# Lab notebook: a nanobody for the HPt domain-containing protein from Desulfosarcina

One phenylalanine stands out on the patch of target followed in these notes: it is the only aromatic side chain there, set among leucines, with a few charged residues nearby. The target is the HPt domain-containing protein from Desulfosarcina; domains of this family typically pass phosphate groups along signalling chains. The binder is a nanobody. Every structure and every verdict on binding below was computed, not measured at the bench.

Target sequence: MNFQELAEELGLEEEDYRELIELFMETGQADLSQLKTALDAGDAETVSRRAHTLCGSSGNMRLMKLHETAKRIELAADDGRLDNLSDDLNALEEGFANIARSLQG

Starting nanobody sequence: QVQLQESGGGLVQAGGSLRLSCAASEHLDPGTTVGWFRQAPGKEREFVAAILWAIGRTYYADSVKGRFTISRDNAKRTQYLQMSSLKPEDTAVYYCAAMKLPIGPISVDDVDYWGQGTQVTVSS

Computed backbone of the complex, before any changes:
Amino acid sequence: MNFQELAEELGLEEEDYRELIELFMETGQADLSQLKTALDAGDAETVSRRAHTLCGSSGNMRLMKLHETAKRIELAADDGRLDNLSDDLNALEEGFANIARSLQG
Amino acid sequence: QVQLQESGGGLVQAGGSLRLSCAASEHLDPGTTVGWFRQAPGKEREFVAAILWAIGRTYYADSVKGRFTISRDNAKRTQYLQMSSLKPEDTAVYYCAAMKLPIGPISVDDVDYWGQGTQVTVSS
């Protein structure tokens, strides 16, 4: 993951982008955890709300793979369809793990 | 849905100062940019100033640079526009706005949420 390129796309210094991505990770991991719990409970409304939040925040950070994955989950949850979201959930988890690794190095 | 509540508009003499305030009803995402647009009679709504909520980076239209200062109070979820050295051409309705991080020049098409507007009138 190239934070310098993402920062330049947004007109930010890399240091500023890294600060924003750290804040995104804190709130986004909490949203993901709540989304997982709601999915296990069959609570489509909460799945939709948490996915919507992740969709918006990841889009703001130009994390487009996360953004598109969250959007698919939101749309499925809006239709009440929770039965085929495990691949998308795994993709969200991998996305957050990749960002965490990039912040480390 | 975010609600934006403006205050602080009014009548002021040229050369004077005014401070506008805008409070957000709920939590703002780290990548949220908040700011002000203005619309003079018969003119299109134009960008004035913005601040990236999480880190405080500021953006200004050329016409207000050096005269206007935008700031925010994180605890109150409130942004402020300090306007100094006001000119008659600053007369407009000022709208509080919330939008995503800008990619290019900030425009009305970027705005997700608008306030209702507050009138600023600068007399000569």

Residues are numbered sequentially along each chain. The phenylalanine is target Phe24. Around it the target offers greasy Leu10, Leu12, Leu20, Leu23 and Met61, acidic Asp16 and Glu19, polar Asn60 and basic Arg62. The starting nanobody had no reliable modelled placement on this surface, so its own contacts could not be read. It served as the first current lead.

## Step 1: p.Gly31Lys/p.Thr32Ile/p.Leu52Phe

The first swap changed two neighbours in the binder's CDR1, Gly31 and Thr32, and Leu52 in CDR2. When p.Gly31Lys/p.Thr32Ile/p.Leu52Phe went into the binder, affinity for the target was predicted to fall. Neither the old residues nor the new ones had a dependable place at the interface. The swap brought in a long positive chain, a greasy branched one and a bulky ring, but the contacts gave no way to tell which of them hurt. The starting design stayed the current lead.

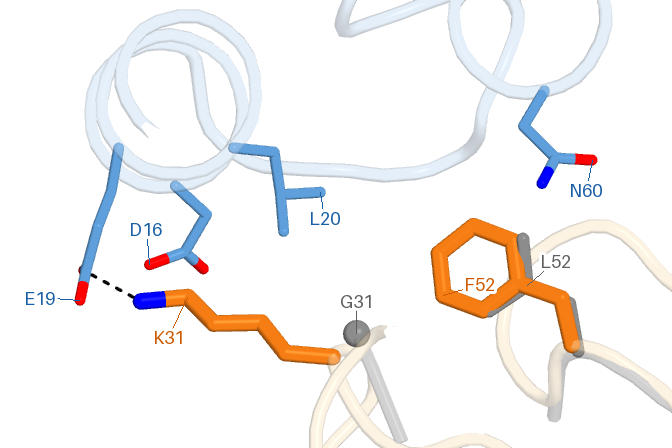
Close-up of p.Gly31Lys and p.Leu52Phe, old side chains gray, new ones orange and target residues Asp16, Glu19, Leu20 and Asn60 blue, with the old binder laid onto the new pose. Throughout, dashed lines are the polar contacts of just the one model drawn; the description keeps to bonds found in a majority of the models.

## Step 2: p.Pro30Leu/p.Ile55Val/p.Ile103Leu

This swap touched all three loops: Pro30 in CDR1, Ile55 in CDR2 and Ile103 in CDR3. Carrying p.Pro30Leu/p.Ile55Val/p.Ile103Leu, the binder was predicted to bind worse than the current lead. All three changes traded one nonpolar side chain for another, so the character of the loops hardly moved, only their shape. With no trustworthy pose before or after, the loss went unexplained. The starting design remained in front.

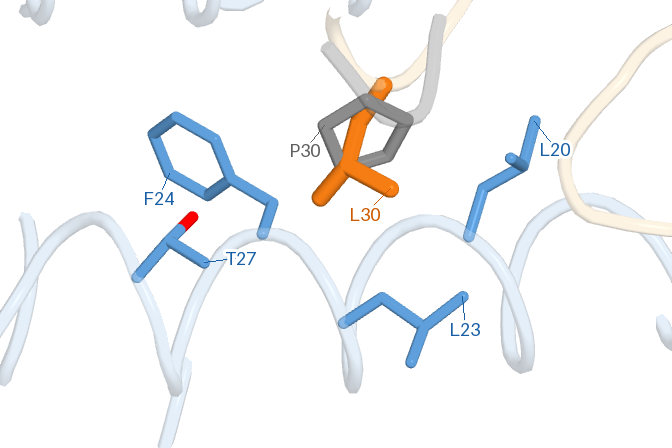
Close-up of p.Pro30Leu, with target residues Leu20, Leu23, Phe24 and Thr27.

## Step 3: p.Arg57Phe/p.Lys100Ile

Here two basic residues of the binder, Arg57 in CDR2 and Lys100 in CDR3, became nonpolar. In the p.Arg57Phe/p.Lys100Ile variant, the modelled bond with the target was weaker than in the current lead. No contacts could be assigned with confidence on either side of the change. One possible reason is the lost charge of Arg57, since the target's patch carries acidic Asp16 and Glu19. The two changes were not separated, and neither was kept.

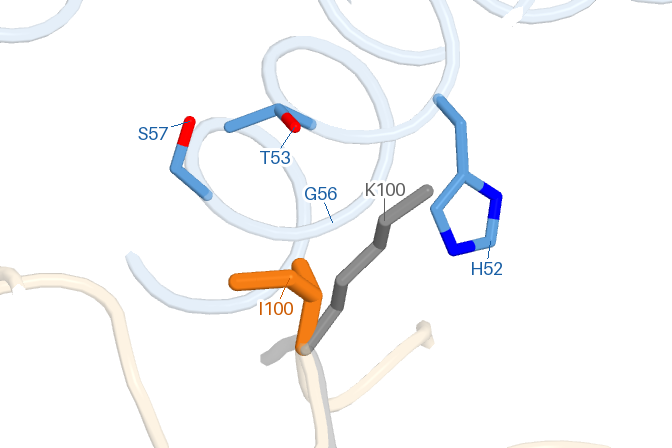
Close-up of p.Lys100Ile, with target residues His52, Thr53, Gly56 and Ser57 and the old binder laid onto the new pose.

## Step 4: p.Pro102Tyr

A single change in the middle of CDR3 replaced the binder's Pro102 with a large aromatic residue. The p.Pro102Tyr variant's predicted affinity probably sank below that of the current lead. Neither proline nor tyrosine had a settled position against the target. Proline is unusually rigid, and giving up that stiffness may have cost the loop something, though no contact was there to confirm it. Pro102 stayed.

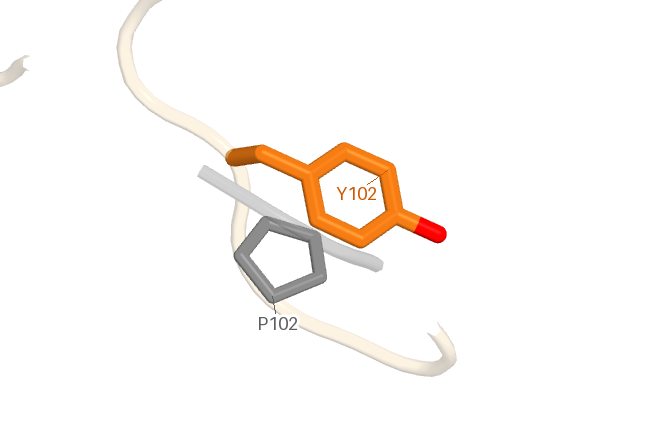
Close-up of p.Pro102Tyr, with the old binder laid onto the new pose and no target residue close enough to be drawn.

## Step 5: p.Thr32Ala/p.Leu52Phe/p.Pro102Val

Phenylalanine returned at position 52 of CDR2, this time with alanine at CDR1 position 32 and valine at CDR3 position 102. The p.Thr32Ala/p.Leu52Phe/p.Pro102Val mutant was expected to bind the target less avidly than the current lead. Again no residue involved had a reliable contact, old or new. Phe52 had now been in two losing combinations, which hints at a poor fit but does not prove one. The starting design was still the base for the next swap.

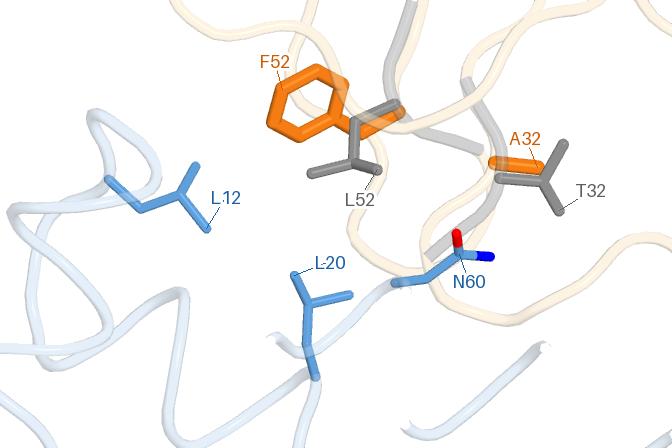
Close-up of p.Leu52Phe and p.Thr32Ala, with target residues Leu12, Leu20 and Asn60.

## Step 6: p.Asp29Leu/p.Pro30Ile/p.Ile103Tyr

This swap turned CDR1 residues Asp29 and Pro30 into leucine and isoleucine, and CDR3 residue Ile103 into tyrosine. When p.Asp29Leu/p.Pro30Ile/p.Ile103Tyr went into the binder, predicted affinity for the target rose by a large margin. The old residues had no dependable contacts, while the new ones had a clear modelled interface. Leu29 lay against target Gly56 and Ser57, Ile30 nestled among Leu23, Phe24 and Met61, and Tyr103 covered Glu9, Leu10 and Arg62. A greasier CDR1 probably suited the greasy surface around Phe24, but the three changes came together and share the credit. All three went forward in the new current lead.

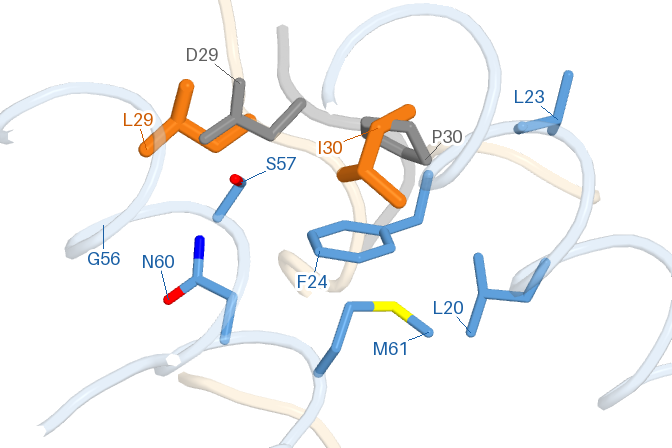
Close-up of p.Pro30Ile and p.Asp29Leu, with target residues Leu20, Leu23, Phe24, Gly56, Ser57, Asn60 and Met61.

## Step 7: p.Ala54Gly/p.Tyr103Arg

CDR2 residue Ala54 was trimmed to glycine, and the recently added Tyr103 of CDR3 became arginine. Carrying p.Ala54Gly/p.Tyr103Arg, the binder was predicted to bind worse than the current lead. Position 54 made only light contact with target Leu20 and Leu23, before and after. Tyr103 had covered Glu9, Leu10 and Arg62, whereas Arg103 sat close to Arg62. Two positive charges repel, which may explain part of the loss. Elsewhere the binder's Thr32 lost a hydrogen bond to Asn60, Lys100 its packing on Arg62, and Leu101 its packing on Leu20. Ala54 and Tyr103 were retained.

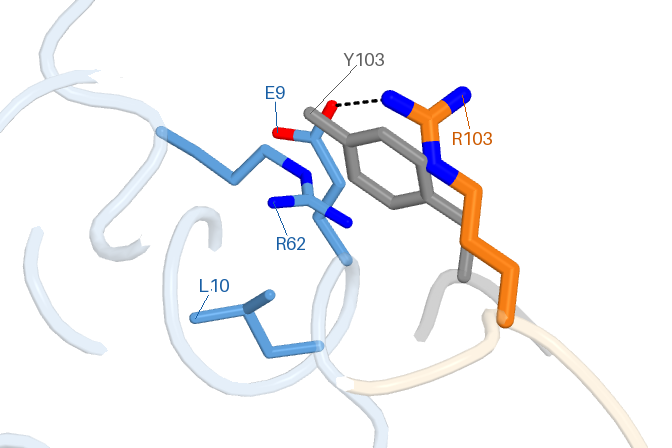
Close-up of p.Tyr103Arg, with target residues Glu9, Leu10 and Arg62.

## Step 8: p.Lys100Asn

One CDR3 residue changed: Lys100, which lay along target Gly59, Asn60 and Arg62, became the shorter, uncharged asparagine. In the p.Lys100Asn variant, the modelled bond with the target was about as strong as in the current lead. Asn100 kept only a light touch on Asn60. The binder's Pro102 gained packing on Leu10, while Ile30 lost Met61, Thr32 its hydrogen bond to Asn60, and Leu101 its hold on Leu10. The lysine's positive charge probably added little beside the equally positive Arg62. The lead was unchanged and kept Lys100.

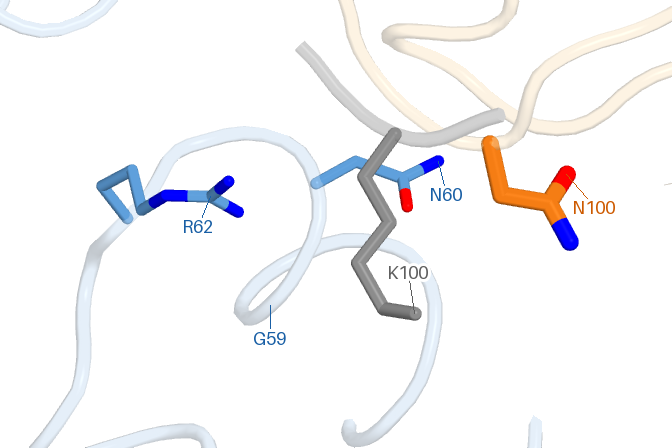
Close-up of p.Lys100Asn, with target residues Gly59, Asn60 and Arg62.

## Step 9: p.Ile30Arg/p.Tyr59Lys/p.Pro102Ala

Arginine replaced Ile30 in CDR1, lysine replaced Tyr59 in CDR2, and alanine replaced Pro102 in CDR3. The p.Ile30Arg/p.Tyr59Lys/p.Pro102Ala variant's predicted affinity probably sank far below that of the current lead. Ile30 had been packed against Leu23, Phe24 and Met61, while Tyr59 and Pro102 only grazed Leu12 and Leu10. The variant had no reliable pose at all. A charged arginine is a poor match for that nonpolar pocket, a likely reason, though the other two changes may have contributed. None was kept.

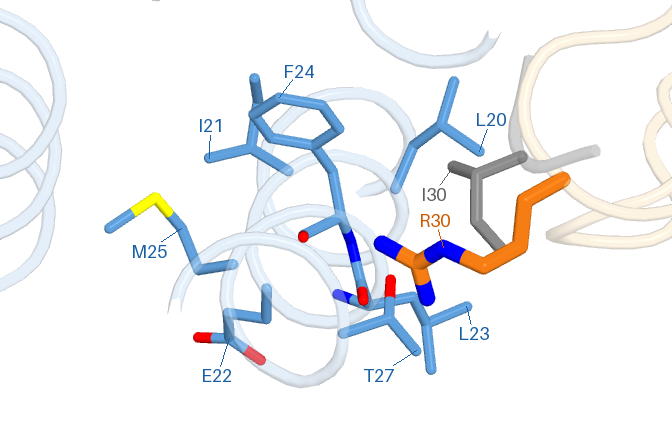
Close-up of p.Ile30Arg, with target residues Leu20, Ile21, Glu22, Leu23, Phe24, Met25 and Thr27 and the variant laid onto the earlier design's pose.

## Step 10: p.Leu101Trp/p.Tyr103Phe

Two CDR3 residues changed: Leu101 to the much larger tryptophan, and Tyr103 to phenylalanine. The p.Leu101Trp/p.Tyr103Phe mutant was expected to bind the target far less avidly than the current lead. Leu101 had packed on Leu10, Leu20, Asn60 and Met61, and its backbone had hydrogen-bonded to Asn60 and Arg62. Tyr103 had covered Glu9, Leu10 and Arg62. No dependable placement survived. Tryptophan's bulk may have been too much for the space leucine filled, but the pair was not separated. The lead kept Leu101 and Tyr103.

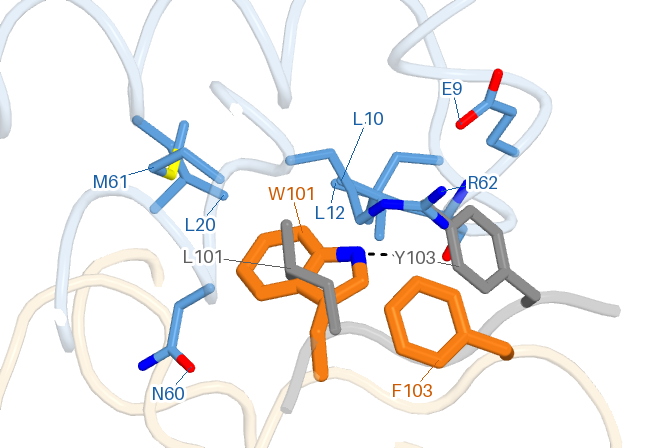
Close-up of p.Leu101Trp and p.Tyr103Phe, with target residues Glu9, Leu10, Leu12, Leu20, Asn60, Met61 and Arg62.

## Step 11: p.Gly31Ala/p.Tyr103Phe

Phenylalanine was tried again at position 103, now with alanine in place of CDR1 residue Gly31. When p.Gly31Ala/p.Tyr103Phe went into the binder, predicted affinity for the target fell steeply. Gly31 had only brushed Asn60 and Met61, while Tyr103 had its broader contact with Glu9, Leu10 and Arg62. The pose was lost once more. Phenylalanine keeps the ring but drops the polar hydroxyl, which may matter beside charged Glu9 and Arg62. Gly31 and Tyr103 stayed in place.

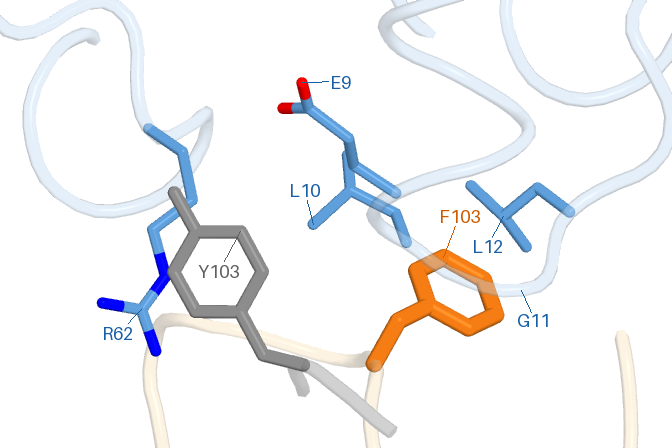
Close-up of p.Tyr103Phe, with target residues Glu9, Leu10, Gly11, Leu12 and Arg62 and the variant laid onto the earlier design's pose.

## Step 12: p.Leu52Ile

A lone CDR2 change swapped leucine for its isomer at position 52. Carrying p.Leu52Ile, the binder was predicted to bind better than the current lead. Leu52 had packed on target Leu12 and Leu20, and Ile52 packed on the same two. Both side chains are equally greasy and differ only in shape, so the contacts do not account for the gain. Because nothing else changed, it does belong to this swap. Ile52 went forward.

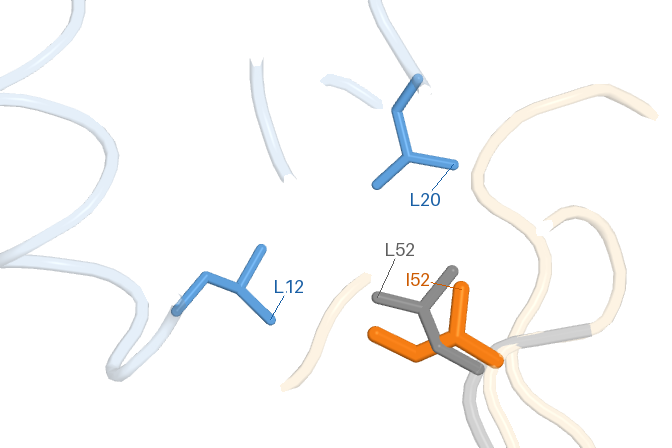
Close-up of p.Leu52Ile, with target residues Leu12 and Leu20.

## Step 13: p.Leu29Phe/p.Ile30Asn/p.Ile55Pro

CDR1 residues Leu29 and Ile30 became phenylalanine and asparagine, and CDR2 residue Ile55 became proline. In the p.Leu29Phe/p.Ile30Asn/p.Ile55Pro variant, the modelled bond with the target was far weaker than in the current lead. Leu29 had rested on Gly56 and Ser57. Ile30 had packed on Leu23, Phe24 and Met61, with a backbone hydrogen bond to Asn60, and Ile55 had covered Asp16, Glu19 and Leu20. Nothing reliable remained. Polar asparagine probably suited the surface around Phe24 poorly, but blame cannot be divided among the three. The lead stood as it was.

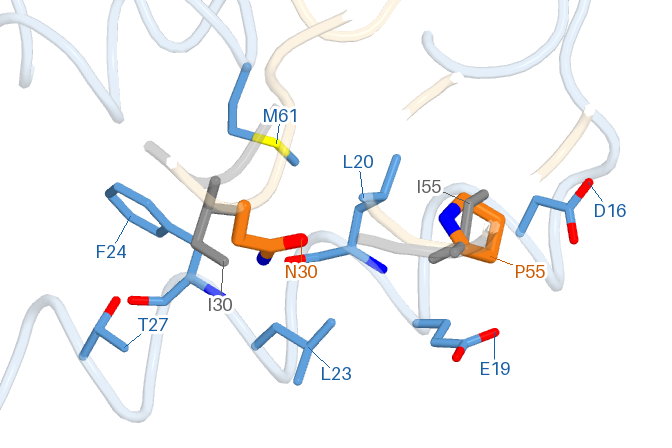
Close-up of p.Ile30Asn and p.Ile55Pro, with target residues Asp16, Glu19, Leu20, Leu23, Phe24, Thr27 and Met61 and the variant laid onto the earlier design's pose.

## Step 14: p.Leu28Phe/p.Leu101Ala

Leu28, at the start of CDR1, became phenylalanine, and Leu101 in CDR3 was cut back to alanine. The p.Leu28Phe/p.Leu101Ala variant's predicted affinity probably rose above that of the current lead. Position 28 had no steady contact with the target in either form. Leu101 had packed on Leu10, Leu20 and Met61, with backbone bonds to Asn60 and Arg62; Ala101 only skimmed Leu10, Asn60 and Arg62. Lys100 also let go of Asn60 and Arg62. In exchange, neighbouring Pro102 now packed on Leu10, Leu12 and Leu20. The smaller alanine may have made room for that, though Phe28 could have helped too. Both changes went forward.

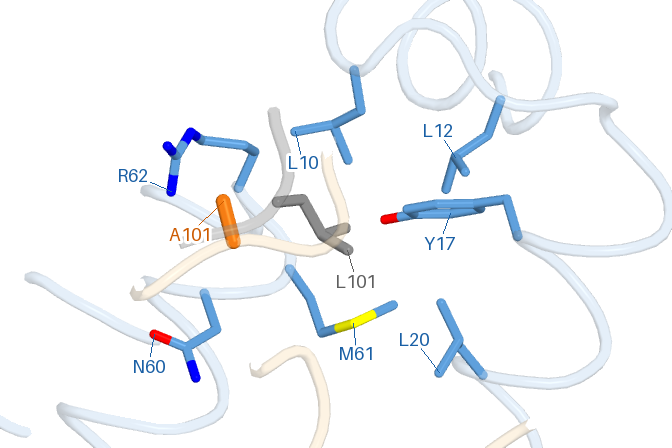
Close-up of p.Leu101Ala, with target residues Leu10, Leu12, Tyr17, Leu20, Asn60, Met61 and Arg62.

## Step 15: p.Gly31Asn

Only CDR1 residue Gly31 changed, gaining a polar side chain. The p.Gly31Asn mutant was expected to bind the target far less avidly than the current lead. Gly31 had lightly touched Leu20, Asn60 and Met61, and Asn31 lightly touched Ser57 and Asn60. Its neighbours suffered more: Leu29 lost Gly56, and Ile30 lost both Phe24 and its backbone hydrogen bond to Asn60. A new backbone bond from Lys100 to Asn60 did not make up for this. There was probably little room for any side chain at this spot. Gly31 remained.

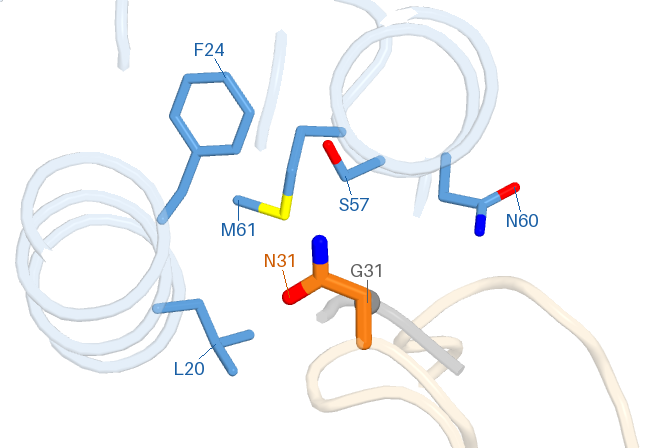
Close-up of p.Gly31Asn, with target residues Leu20, Phe24, Ser57, Asn60 and Met61.

## Step 16: p.Ile52Val/p.Tyr59Asn/p.Pro102Met

Two CDR2 residues, Ile52 and Tyr59, became valine and asparagine, and Pro102 of CDR3 became methionine. When p.Ile52Val/p.Tyr59Asn/p.Pro102Met went into the binder, predicted affinity for the target dropped sharply. Val52 still packed on Leu20, as Ile52 had. Tyr59's light touch on Leu12 disappeared. Pro102 had packed on Leu10, Leu12 and Leu20, but Met102 only brushed Leu10 and Gly11. Arg57 gained packing on Asp16, without rescuing the design. Flexible methionine may have held the leucines less well than rigid proline, but the three changes were never separated. None was kept.

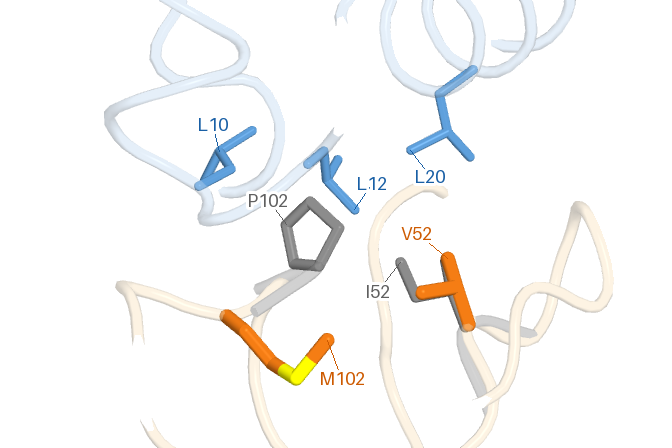
Close-up of p.Pro102Met and p.Ile52Val, with target residues Leu10, Leu12 and Leu20 and the old binder laid onto the new pose.

## Step 17: p.Arg57Thr/p.Tyr59Asp/p.Gly104Ser

CDR2 residues Arg57 and Tyr59 became threonine and aspartate, and CDR3 residue Gly104 became serine. Carrying p.Arg57Thr/p.Tyr59Asp/p.Gly104Ser, the binder was predicted to bind far worse than the current lead. Arg57 had formed a salt bridge with target Asp16, Tyr59 had grazed Leu12, and Gly104 had shared a backbone-to-backbone hydrogen bond with Leu10. The variant had no trustworthy pose. Uncharged threonine cannot form that salt bridge, a likely part of the loss, though the other two changes may also have mattered. All three original residues stayed.

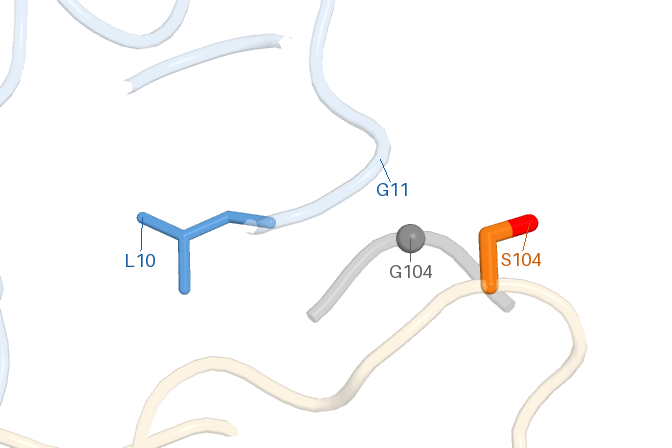
Close-up of p.Gly104Ser, with target residues Leu10 and Gly11 and the variant laid onto the earlier design's pose.

## The overall best

The lead from step 14 finished as the overall best, predicted to bind far better than the starting nanobody. It carries p.Leu28Phe, p.Asp29Leu, p.Pro30Ile, p.Leu52Ile, p.Leu101Ala and p.Ile103Tyr, and its modelled interface is confident.

Final nanobody sequence: QVQLQESGGGLVQAGGSLRLSCAASEHFLIGTTVGWFRQAPGKEREFVAAIIWAIGRTYYADSVKGRFTISRDNAKRTQYLQMSSLKPEDTAVYYCAAMKAPYGPISVDDVDYWGQGTQVTVSS

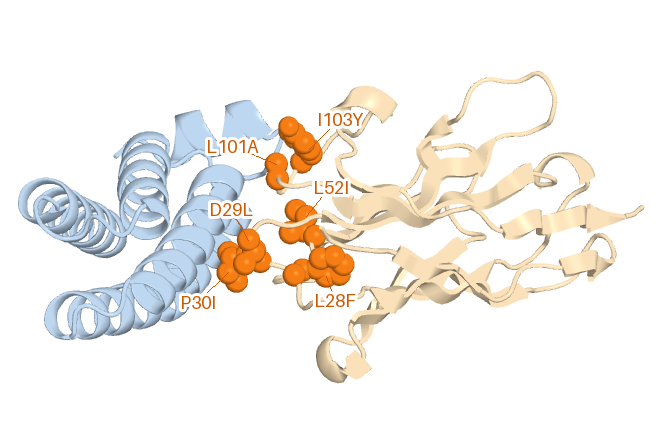
The whole final complex, with the target in pale blue, the binder in pale orange and the side chains that differ from the start as orange spheres.

## What this target wants from a binder

The predictions favor a greasy CDR1 tip. Leu29 sits on target Gly56, and Ile30 packs on Phe24 while its backbone bonds to Asn60. Arginine and asparagine at position 30 each appeared in a combination that lost the pose, so charged or polar groups look unwise there. Position 31 is best left as glycine: asparagine alone was badly damaging, and lysine and alanine both sat in losing combinations.

In CDR2, isoleucine at 52 is the best-supported choice, since it beat leucine on its own. Ile55 covers Asp16, Glu19 and Leu20, and its replacements, valine and proline, appeared only in losing sets. At 57 a positive side chain is favored, because Arg57 pairs with Asp16. Tyr59 touches the target lightly, yet every set that replaced it lost heavily, so it is safer kept.

In CDR3, Pro102 packs on Leu10, Leu12 and Leu20, and no replacement tried there helped. Tyr103 packs on Leu10 and hydrogen-bonds to Arg62. Phenylalanine and arginine fared poorly in combination there, and a second positive charge beside Arg62 is best avoided. Small alanine at 101 came with a gain and bulky tryptophan with a large loss, though neither was tested alone. Gly104 is worth keeping for its backbone bond to Leu10, while Lys100 could become asparagine at no predicted cost in an earlier lead.